The target is a plasmid stabilization system protein from Flavobacteriaceae, or one domain of it: MNVIWTPTAELSFVKELDKISKKWSINEIIDFINLVDDFVKKLELGLIEGKGSPKTNLRSFVISKQTTLYFDVFEDTQTIELLLFWNNKDNPKELKEFLNI

The starting design is a 92-residue minibinder: GISKFGIKLLDILQKLEDIFKKYINFSDDTKKEIFERFIKILKRALKDSDDDDDLYELFKLFIKRMLRLIGDNEELADAFLDIYFDFLDSFQ

In silico complex, binder last:
Amino acid sequence: MNVIWTPTAELSFVKELDKISKKWSINEIIDFINLVDDFVKKLELGLIEGKGSPKTNLRSFVISKQTTLYFDVFEDTQTIELLLFWNNKDNPKELKEFLNI
Amino acid sequence: GISKFGIKLLDILQKLEDIFKKYINFSDDTKKEIFERFIKILKRALKDSDDDDDLYELFKLFIKRMLRLIGDNEELADAFLDIYFDFLDSFQ
Repeated sequence: MNVIWTPTAELSFVKELDKISKKWSINEIIDFINLVDDFVKKLELGLIEGKGSPKTNLRSFVISKQTTLYFDVFEDTQTIELLLFWNNKDNPKELKEFLNI
Repeated sequence: GISKFGIKLLDILQKLEDIFKKYINFSDDTKKEIFERFIKILKRALKDSDDDDDLYELFKLFIKRMLRLIGDNEELADAFLDIYFDFLDSFQ
């Protein structure tokens, strides 16, 4: 499957890295980047589906204790769009706004 | 303390910032914020770590991601790659 990063996904990803960099060492920054890259690779290979609903293309996967990735799956075009790296401690009202739900 | 590698990396980050500032006049605000946050992350890591191998690894991961974000701007991508390869050569 082809994985596309939306601008919101890119910005939210680096915001998560910024939070890690303020509190943790360089090792944790590198580990998070590699964790995300490994997960994206598994999506490309079809090894992970994530949690979804029959009414929408929206899927989610808990990447770490702190972060959930939201993405759309388009089976017709074999495309996955990464939408948002969500910090699980943030306000869920803002999550609905980011995902337009 | 900052190592010789760390001083060289700071110099390279300055060059990348200078090139990106030229590009920003034609780039969207989201790409600007992403770049600025990665630079801050790298500079914080340089301050907090003496491990040159980890700093080099993080720099490689940063370059890879910036090239993806730059995408269709070949002039900016070529400038980033030139600086990255010059850094690799000078470190040998």

The site is mostly helical. Binder helices 2 and 3 cover a hydrophobic patch that includes target Leu11, Phe13, Val14, Leu17, Ile26, Ile29, Ile30 and Ile33, bordered by acidic Glu10, Asp18 and Asp37. All structures and outcomes here are computed, with nothing measured in a lab. Each candidate modifies the best design so far, and only improvements carry forward.

## Candidate 1

With p.Phe38Met, p.Ile41Leu and p.Leu69Ile, the predicted interface is likely as good as the starting one. Met38 keeps only target Val14, Leu41 only target Leu17, and Ile69 still meets target Glu10. Staying hydrophobic may be enough here.

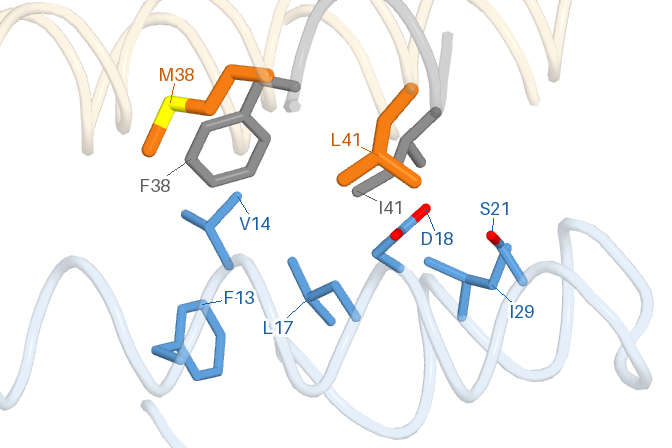
Binder p.Ile41Leu and p.Phe38Met (old side chains gray, new orange) face target Phe13, Val14 and Leu17 (blue). Throughout, dashed lines are the polar contacts of just the one model drawn; the description keeps to bonds found in a majority of the models.

## Candidate 2

The variant with p.Leu55Arg, p.Leu58Ile and p.Arg68Lys shows a large loss in predicted affinity. Ile58 adds target Ile29, but Arg55 only grazes target Ile26. Lys68 loses arginine's salt bridge to target Glu10 and most contact with target Trp5. Either weakened position could be responsible.

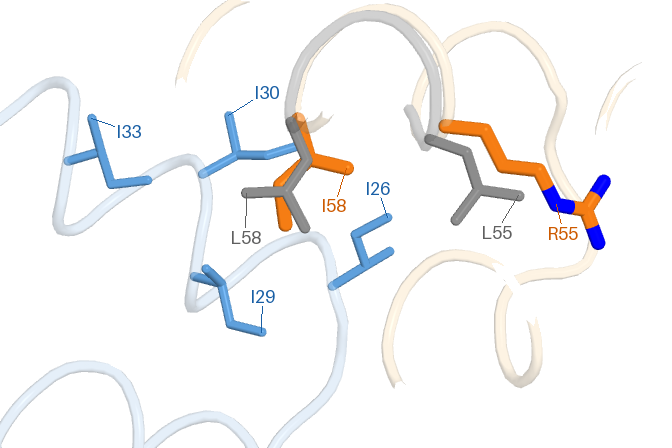
Binder p.Leu58Ile and p.Leu55Arg face target Ile26, Ile29 and Ile30.

## Candidate 3

The outcome of p.Asp54Glu and p.Leu58Phe is a loss of predicted binding. Glu54 trades target Ile30 for a hydrogen bond to target Asn27. Phe58 reaches target Ile29, but binder Leu55 leaves target Ile26, so the rigid ring may disturb nearby packing.

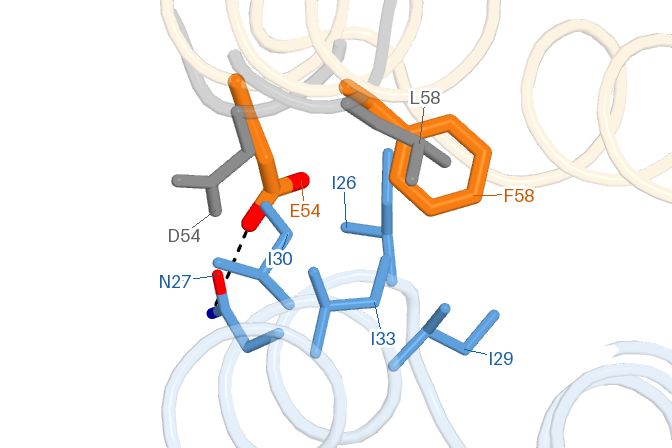
Binder p.Leu58Phe and p.Asp54Glu face target Ile26, Asn27 and Ile30.

## Candidate 4

With p.Arg37Leu, p.Asp54Ser and p.Glu57Phe, the modelled interface likely equals that of the best design so far. Leu37 cannot form a salt bridge to target Asp18, while Ser54 and Phe57 keep target Ile26 and Ile30, respectively. New bridges, including binder Glu33 to target Lys15, may compensate.

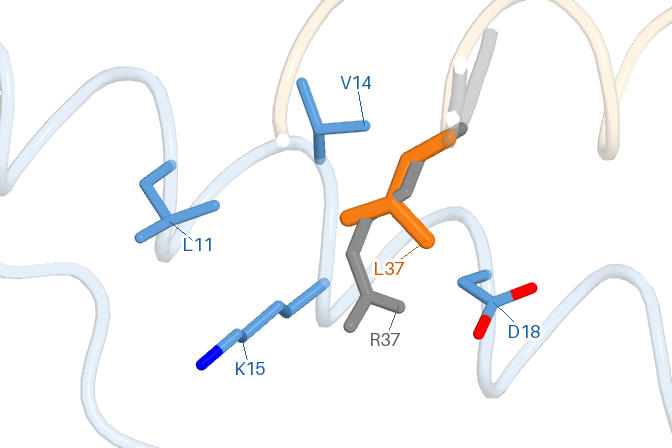
Binder p.Arg37Leu faces target Val14, Lys15 and Asp18.

## Candidate 5

The variant with p.Glu33Leu, p.Arg65Gln and p.Arg68Lys has far lower predicted affinity. Leu33 hardly reaches target Leu11, and binder positions 65 and 68 lose their salt bridges to target Asp37 and Glu10. Lys68 recurs from candidate 2, suggesting that arginine's reach and flat charged head matter.

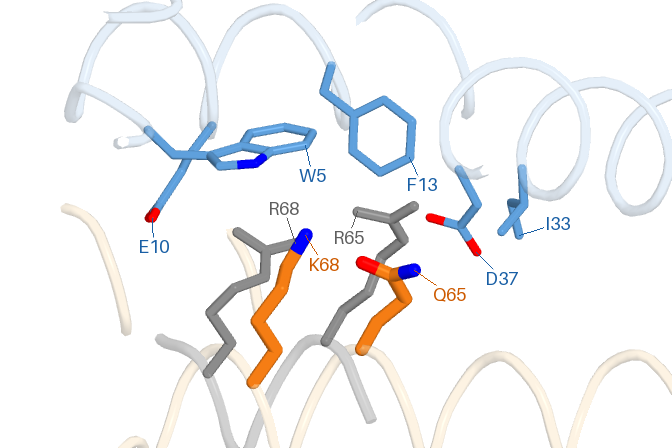
Binder p.Arg65Gln and p.Arg68Lys face target Trp5, Glu10 and Asp37.

## Candidate 6

The outcome of p.Ile34Leu and p.Arg44Lys is weaker predicted binding. Leu34 keeps isoleucine's partners. Lys44 stays on target Ser21 but loses the salt bridge to target Asp18 and packing against target Lys22, making it the likelier cause.

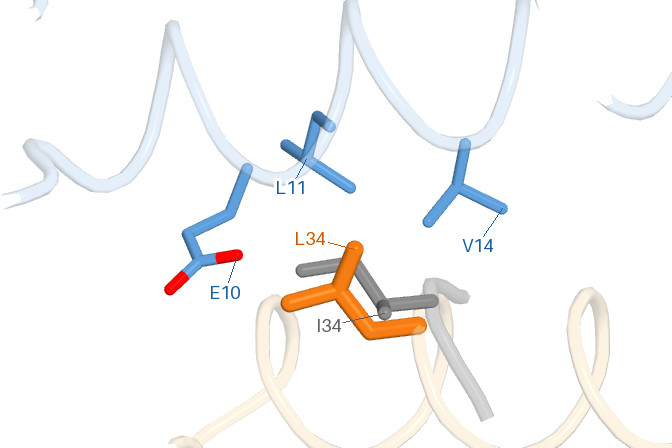
Binder p.Ile34Leu faces target Glu10, Leu11 and Val14.

## Candidate 7

With p.Arg37Ser and p.Leu61Met, the computed interface is likely no better or worse. Ser37 retains only target Val14, while flexible Met61 spans target Ile30 and Ile33. The salt bridge from binder Arg37 again looks dispensable.

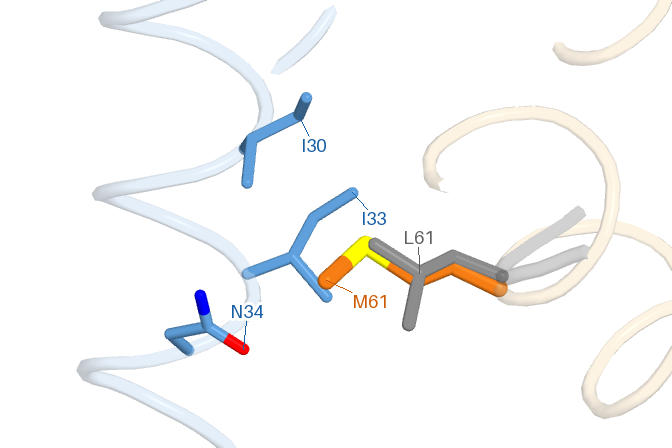
Binder p.Leu61Met faces target Ile30, Ile33 and Asn34.

## Candidate 8

The variant with p.Ile41Glu, p.Arg44Lys and p.Ala45Glu shows a steep fall in predicted affinity. It cannot be placed reliably, so its contacts are unknown. Binder Ile41 and Ala45 normally cover target Leu17, Ile29 and Ile26, where burying carboxylates would probably be costly.

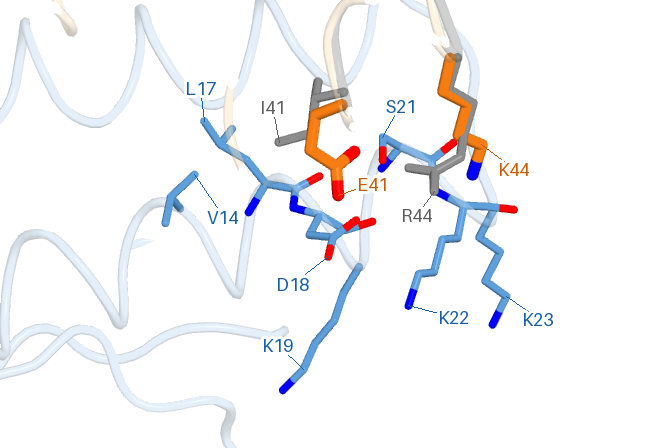
Binder p.Ile41Glu and p.Arg44Lys are overlaid on the earlier pose near target Leu17, Asp18 and Ser21.

## Candidate 9

The outcome of p.Glu33Tyr, p.Leu61Trp and p.Arg68Met is a large loss of predicted binding. Tyr33 keeps target Leu11, and Trp61 adds target Phe13 and a hydrogen bond to target Asp37. Uncharged Met68, however, loses target Trp5 and Glu10. Suspicion again falls on removing binder Arg68, though tryptophan's bulk may contribute.

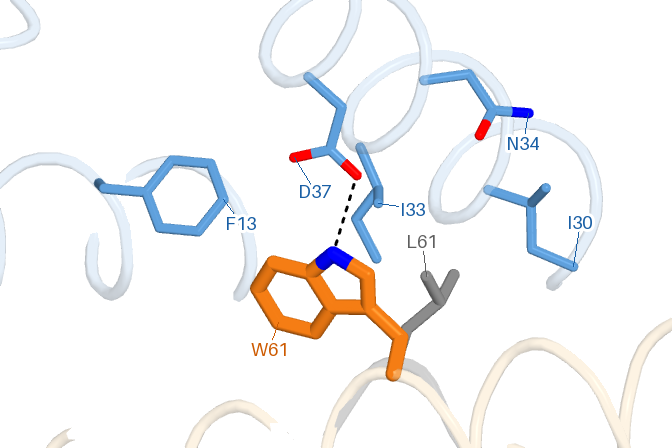
Binder p.Leu61Trp faces target Phe13, Ile33 and Asp37.

## Candidate 10

With p.Arg37Ser, p.Asp54Glu and p.Arg65Lys, the predicted interface likely matches that of the best design so far. Ser37 and Glu54 shed contacts, while Lys65 preserves packing on target Phe13 and the bridge to target Asp37. Tolerance of Glu54 here points to Phe58 as the problem in candidate 3.

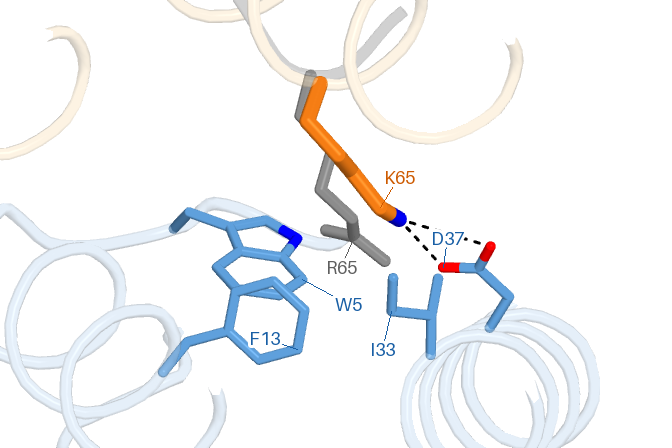
Binder p.Arg65Lys faces target Phe13 and Asp37.

## Candidate 11

The variant with p.Phe38Tyr and p.Ala45Gln gains predicted affinity. Gln45 reaches further than alanine, meeting target Ile29 as well as Ile26. Tyr38 keeps target Val14 but leaves target Phe13 and Leu17, while binder Phe62 picks up target Leu17 and Ile33. This repacking may fill the hydrophobic patch better, though neither substitution is tested alone. Both carry forward.

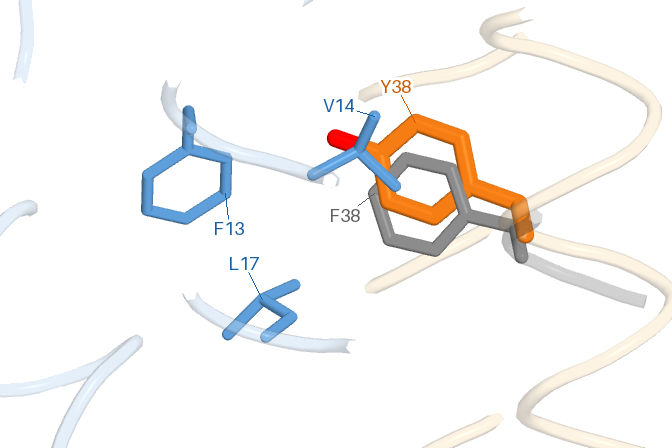
Binder p.Phe38Tyr faces target Phe13, Val14 and Leu17.

## Candidate 12

The outcome of p.Leu55Ile and p.Leu58His is reduced predicted binding. Both positions keep their partners, but binder Phe62 loses target Leu17 and Ile33. Polar histidine probably suits target Ile26, Ile29 and Ile30 less well than leucine does.

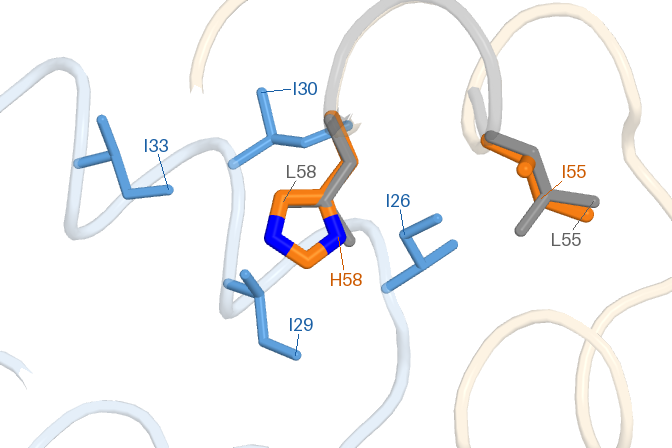
Binder p.Leu58His and p.Leu55Ile face target Ile26, Ile29 and Ile30.

## Candidate 13

With p.Asp54Val and p.Glu57Gln, the modelled interface is likely on a par with the best design so far. Val54 keeps only target Ile26, and Gln57 stays on target Ile30. Neither original acid forms a salt bridge to the target, which may explain the tolerance.

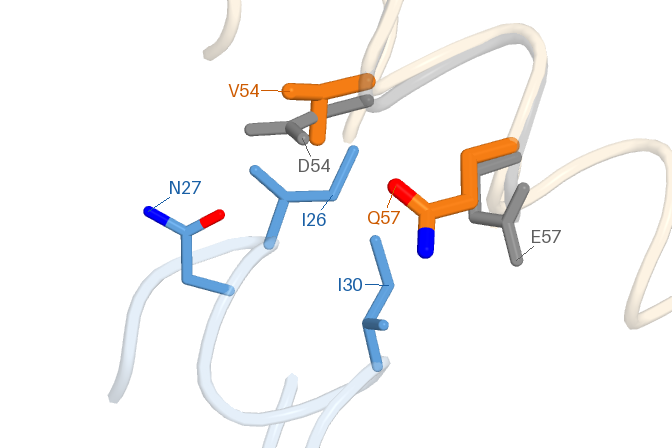
Binder p.Asp54Val and p.Glu57Gln face target Ile26, Asn27 and Ile30.

## Candidate 14

The variant with p.Gln45Arg and p.Leu55Gln loses predicted affinity. Arg45 keeps its packing and adds a hydrogen bond to the backbone of target Trp24. Gln55, though, scarcely meets target Ile26, and binder Arg44 loses packing on target Ser21 and Lys22. The lost packing plausibly outweighs the new bond.

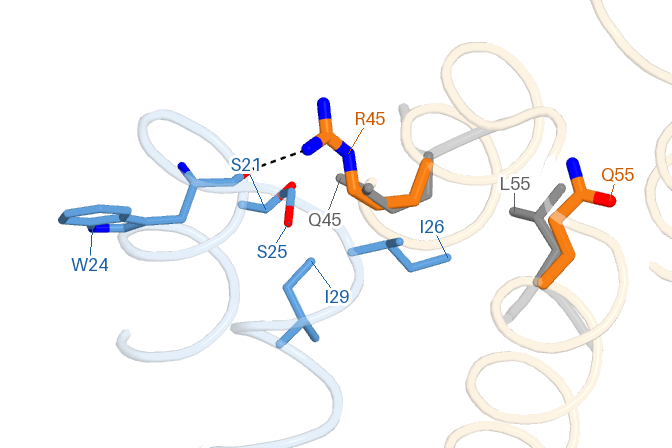
Binder p.Gln45Arg and p.Leu55Gln face target Trp24, Ile26 and Ile29.

## Candidate 15

The outcome of p.Arg37Glu and p.Ile41Asp is much weaker predicted binding. Both new carboxylates sit near target Asp18, where binder Arg37 otherwise supplies a salt bridge. Asp41 hydrogen-bonds to the backbone of target Asp18 but abandons target Leu17. Charge repulsion and lost hydrophobic cover probably act together.

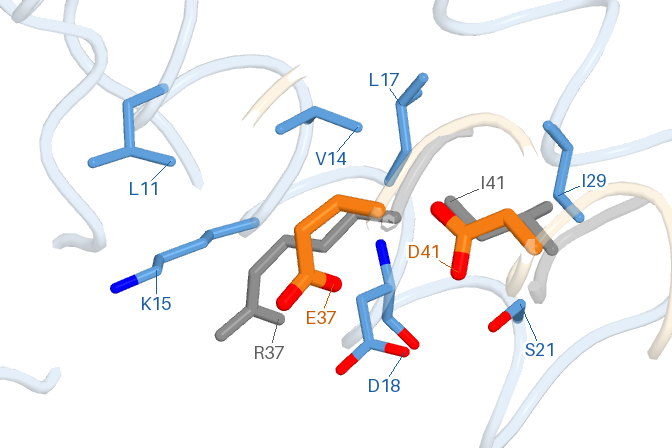
Binder p.Ile41Asp and p.Arg37Glu face target Val14, Leu17 and Asp18.

## Candidate 16

With p.Gly6Arg, p.Asn25Pro and p.Arg65Asn, the predicted interface is likely better than that of the best design so far. Binder Arg6, in helix 1, and Pro25, in a loop, make no consistent target contact. Asn65 gives up the bridge to target Asp37, while binder Phe62 gains target Ile29 and binder Leu69 regains target Glu10.

The contacts do not clearly explain the gain. Replacing a helical glycine and stiffening a loop might stabilize the binder's fold. All three substitutions carry forward.

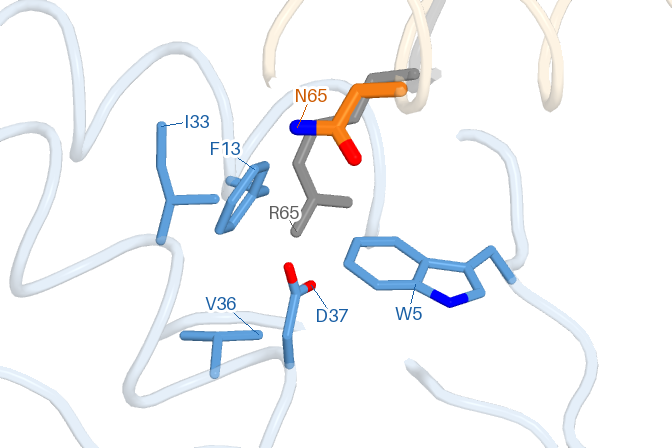
Binder p.Arg65Asn faces target Phe13, Ile33 and Asp37.

## Candidate 17

The variant with p.Lys32Arg, p.Arg37Leu and p.Arg44Lys shows a large drop in predicted affinity. The binder sits differently, and its position 32 remains off the interface. Neither Leu37 nor Lys44 forms a salt bridge to target Asp18. Since candidate 4 tolerates Leu37, losing Arg44, or both arginines together, is the likelier cause.

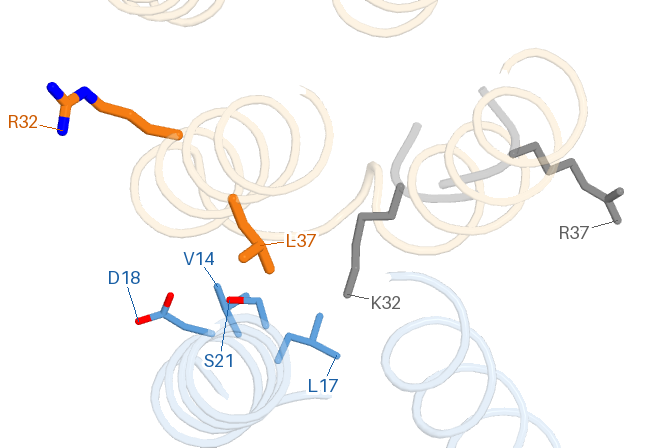
Binder p.Arg37Leu and p.Lys32Arg appear with target Leu17 and Asp18, the old binder overlaid on the new pose.

## Candidate 18

The outcome of p.Thr30Leu, p.Glu33Trp and p.Glu57Ile is no real change in predicted binding. Binder Leu30 adds target Pro7, Trp33 adds target Lys15, and Ile57 keeps target Ile30. Extra hydrophobic surface at these outlying positions appears to offer little.

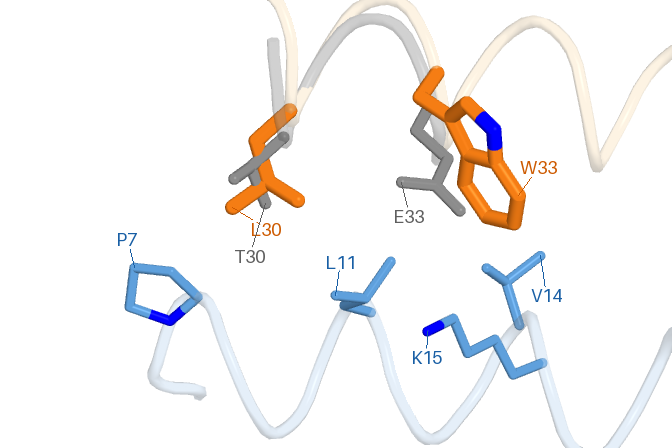
Binder p.Glu33Trp and p.Thr30Leu face target Pro7, Leu11 and Lys15.

## Candidate 19

With p.Arg37Lys, p.Leu58Gln and p.Phe62Leu, the computed interface is likely far worse than that of the best design so far. No dependable arrangement emerges, so new contacts cannot be read. Binder Leu58 and Phe62 normally cover target Leu17 and the isoleucine cluster, and making one polar and the other smaller probably undermines that core.

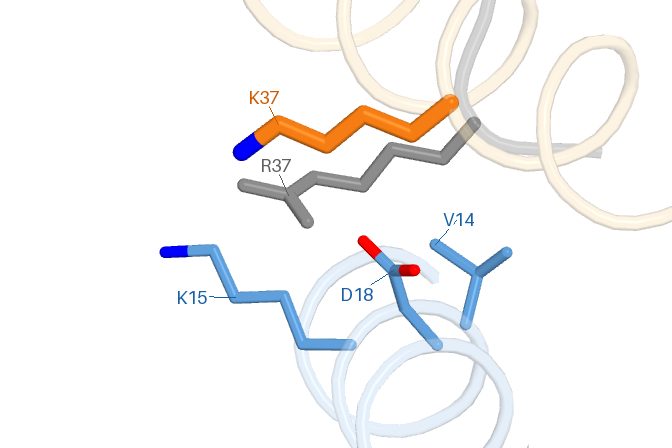
Binder p.Arg37Lys is overlaid on the earlier pose near target Val14, Lys15 and Asp18.

## What the target wants

The best design overall is candidate 16, carrying p.Gly6Arg, p.Asn25Pro, p.Phe38Tyr, p.Ala45Gln and p.Arg65Asn: GISKFRIKLLDILQKLEDIFKKYIPFSDDTKKEIFERYIKILKRQLKDSDDDDDLYELFKLFIKNMLRLIGDNEELADAFLDIYFDFLDSFQ

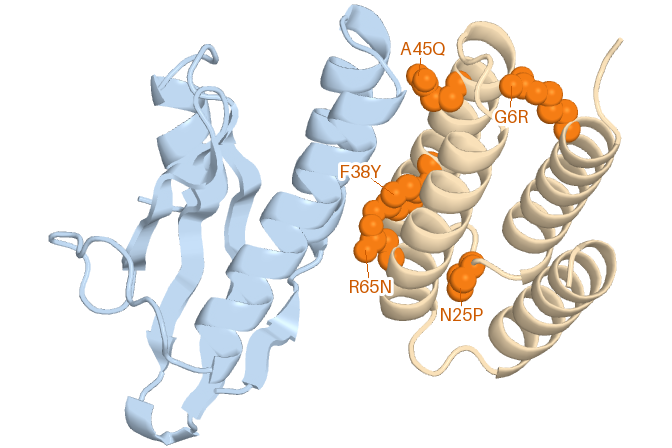
The final complex shows the target in pale blue and the binder in pale orange, with substituted side chains as orange spheres.

Its interface is confidently modelled, and it is predicted to bind better than the start. Because substitutions come in groups, preferences at single positions remain inferences.

The predictions favor a hydrophobic center: binder Ile41, or leucine, on target Leu17, and binder Leu55, Leu58 and Phe62 over target Ile26, Ile29, Ile30 and Ile33. Beside these, they favor binder Tyr38 and Gln45 as a pair. They also favor arginine at binder position 44, against target Asp18 and Ser21, and at 68, against target Trp5 and Glu10. Every candidate replacing either arginine fares worse, even with lysine.

Binder positions 30, 33, 37, 54 and 57 accept varied side chains, and 65 can do without its salt bridge, at least alongside Arg6 and Pro25. The predictions argue against acids at binder position 41 near target Asp18, against polar residues at 55 or 58, and against a bulky ring at 58.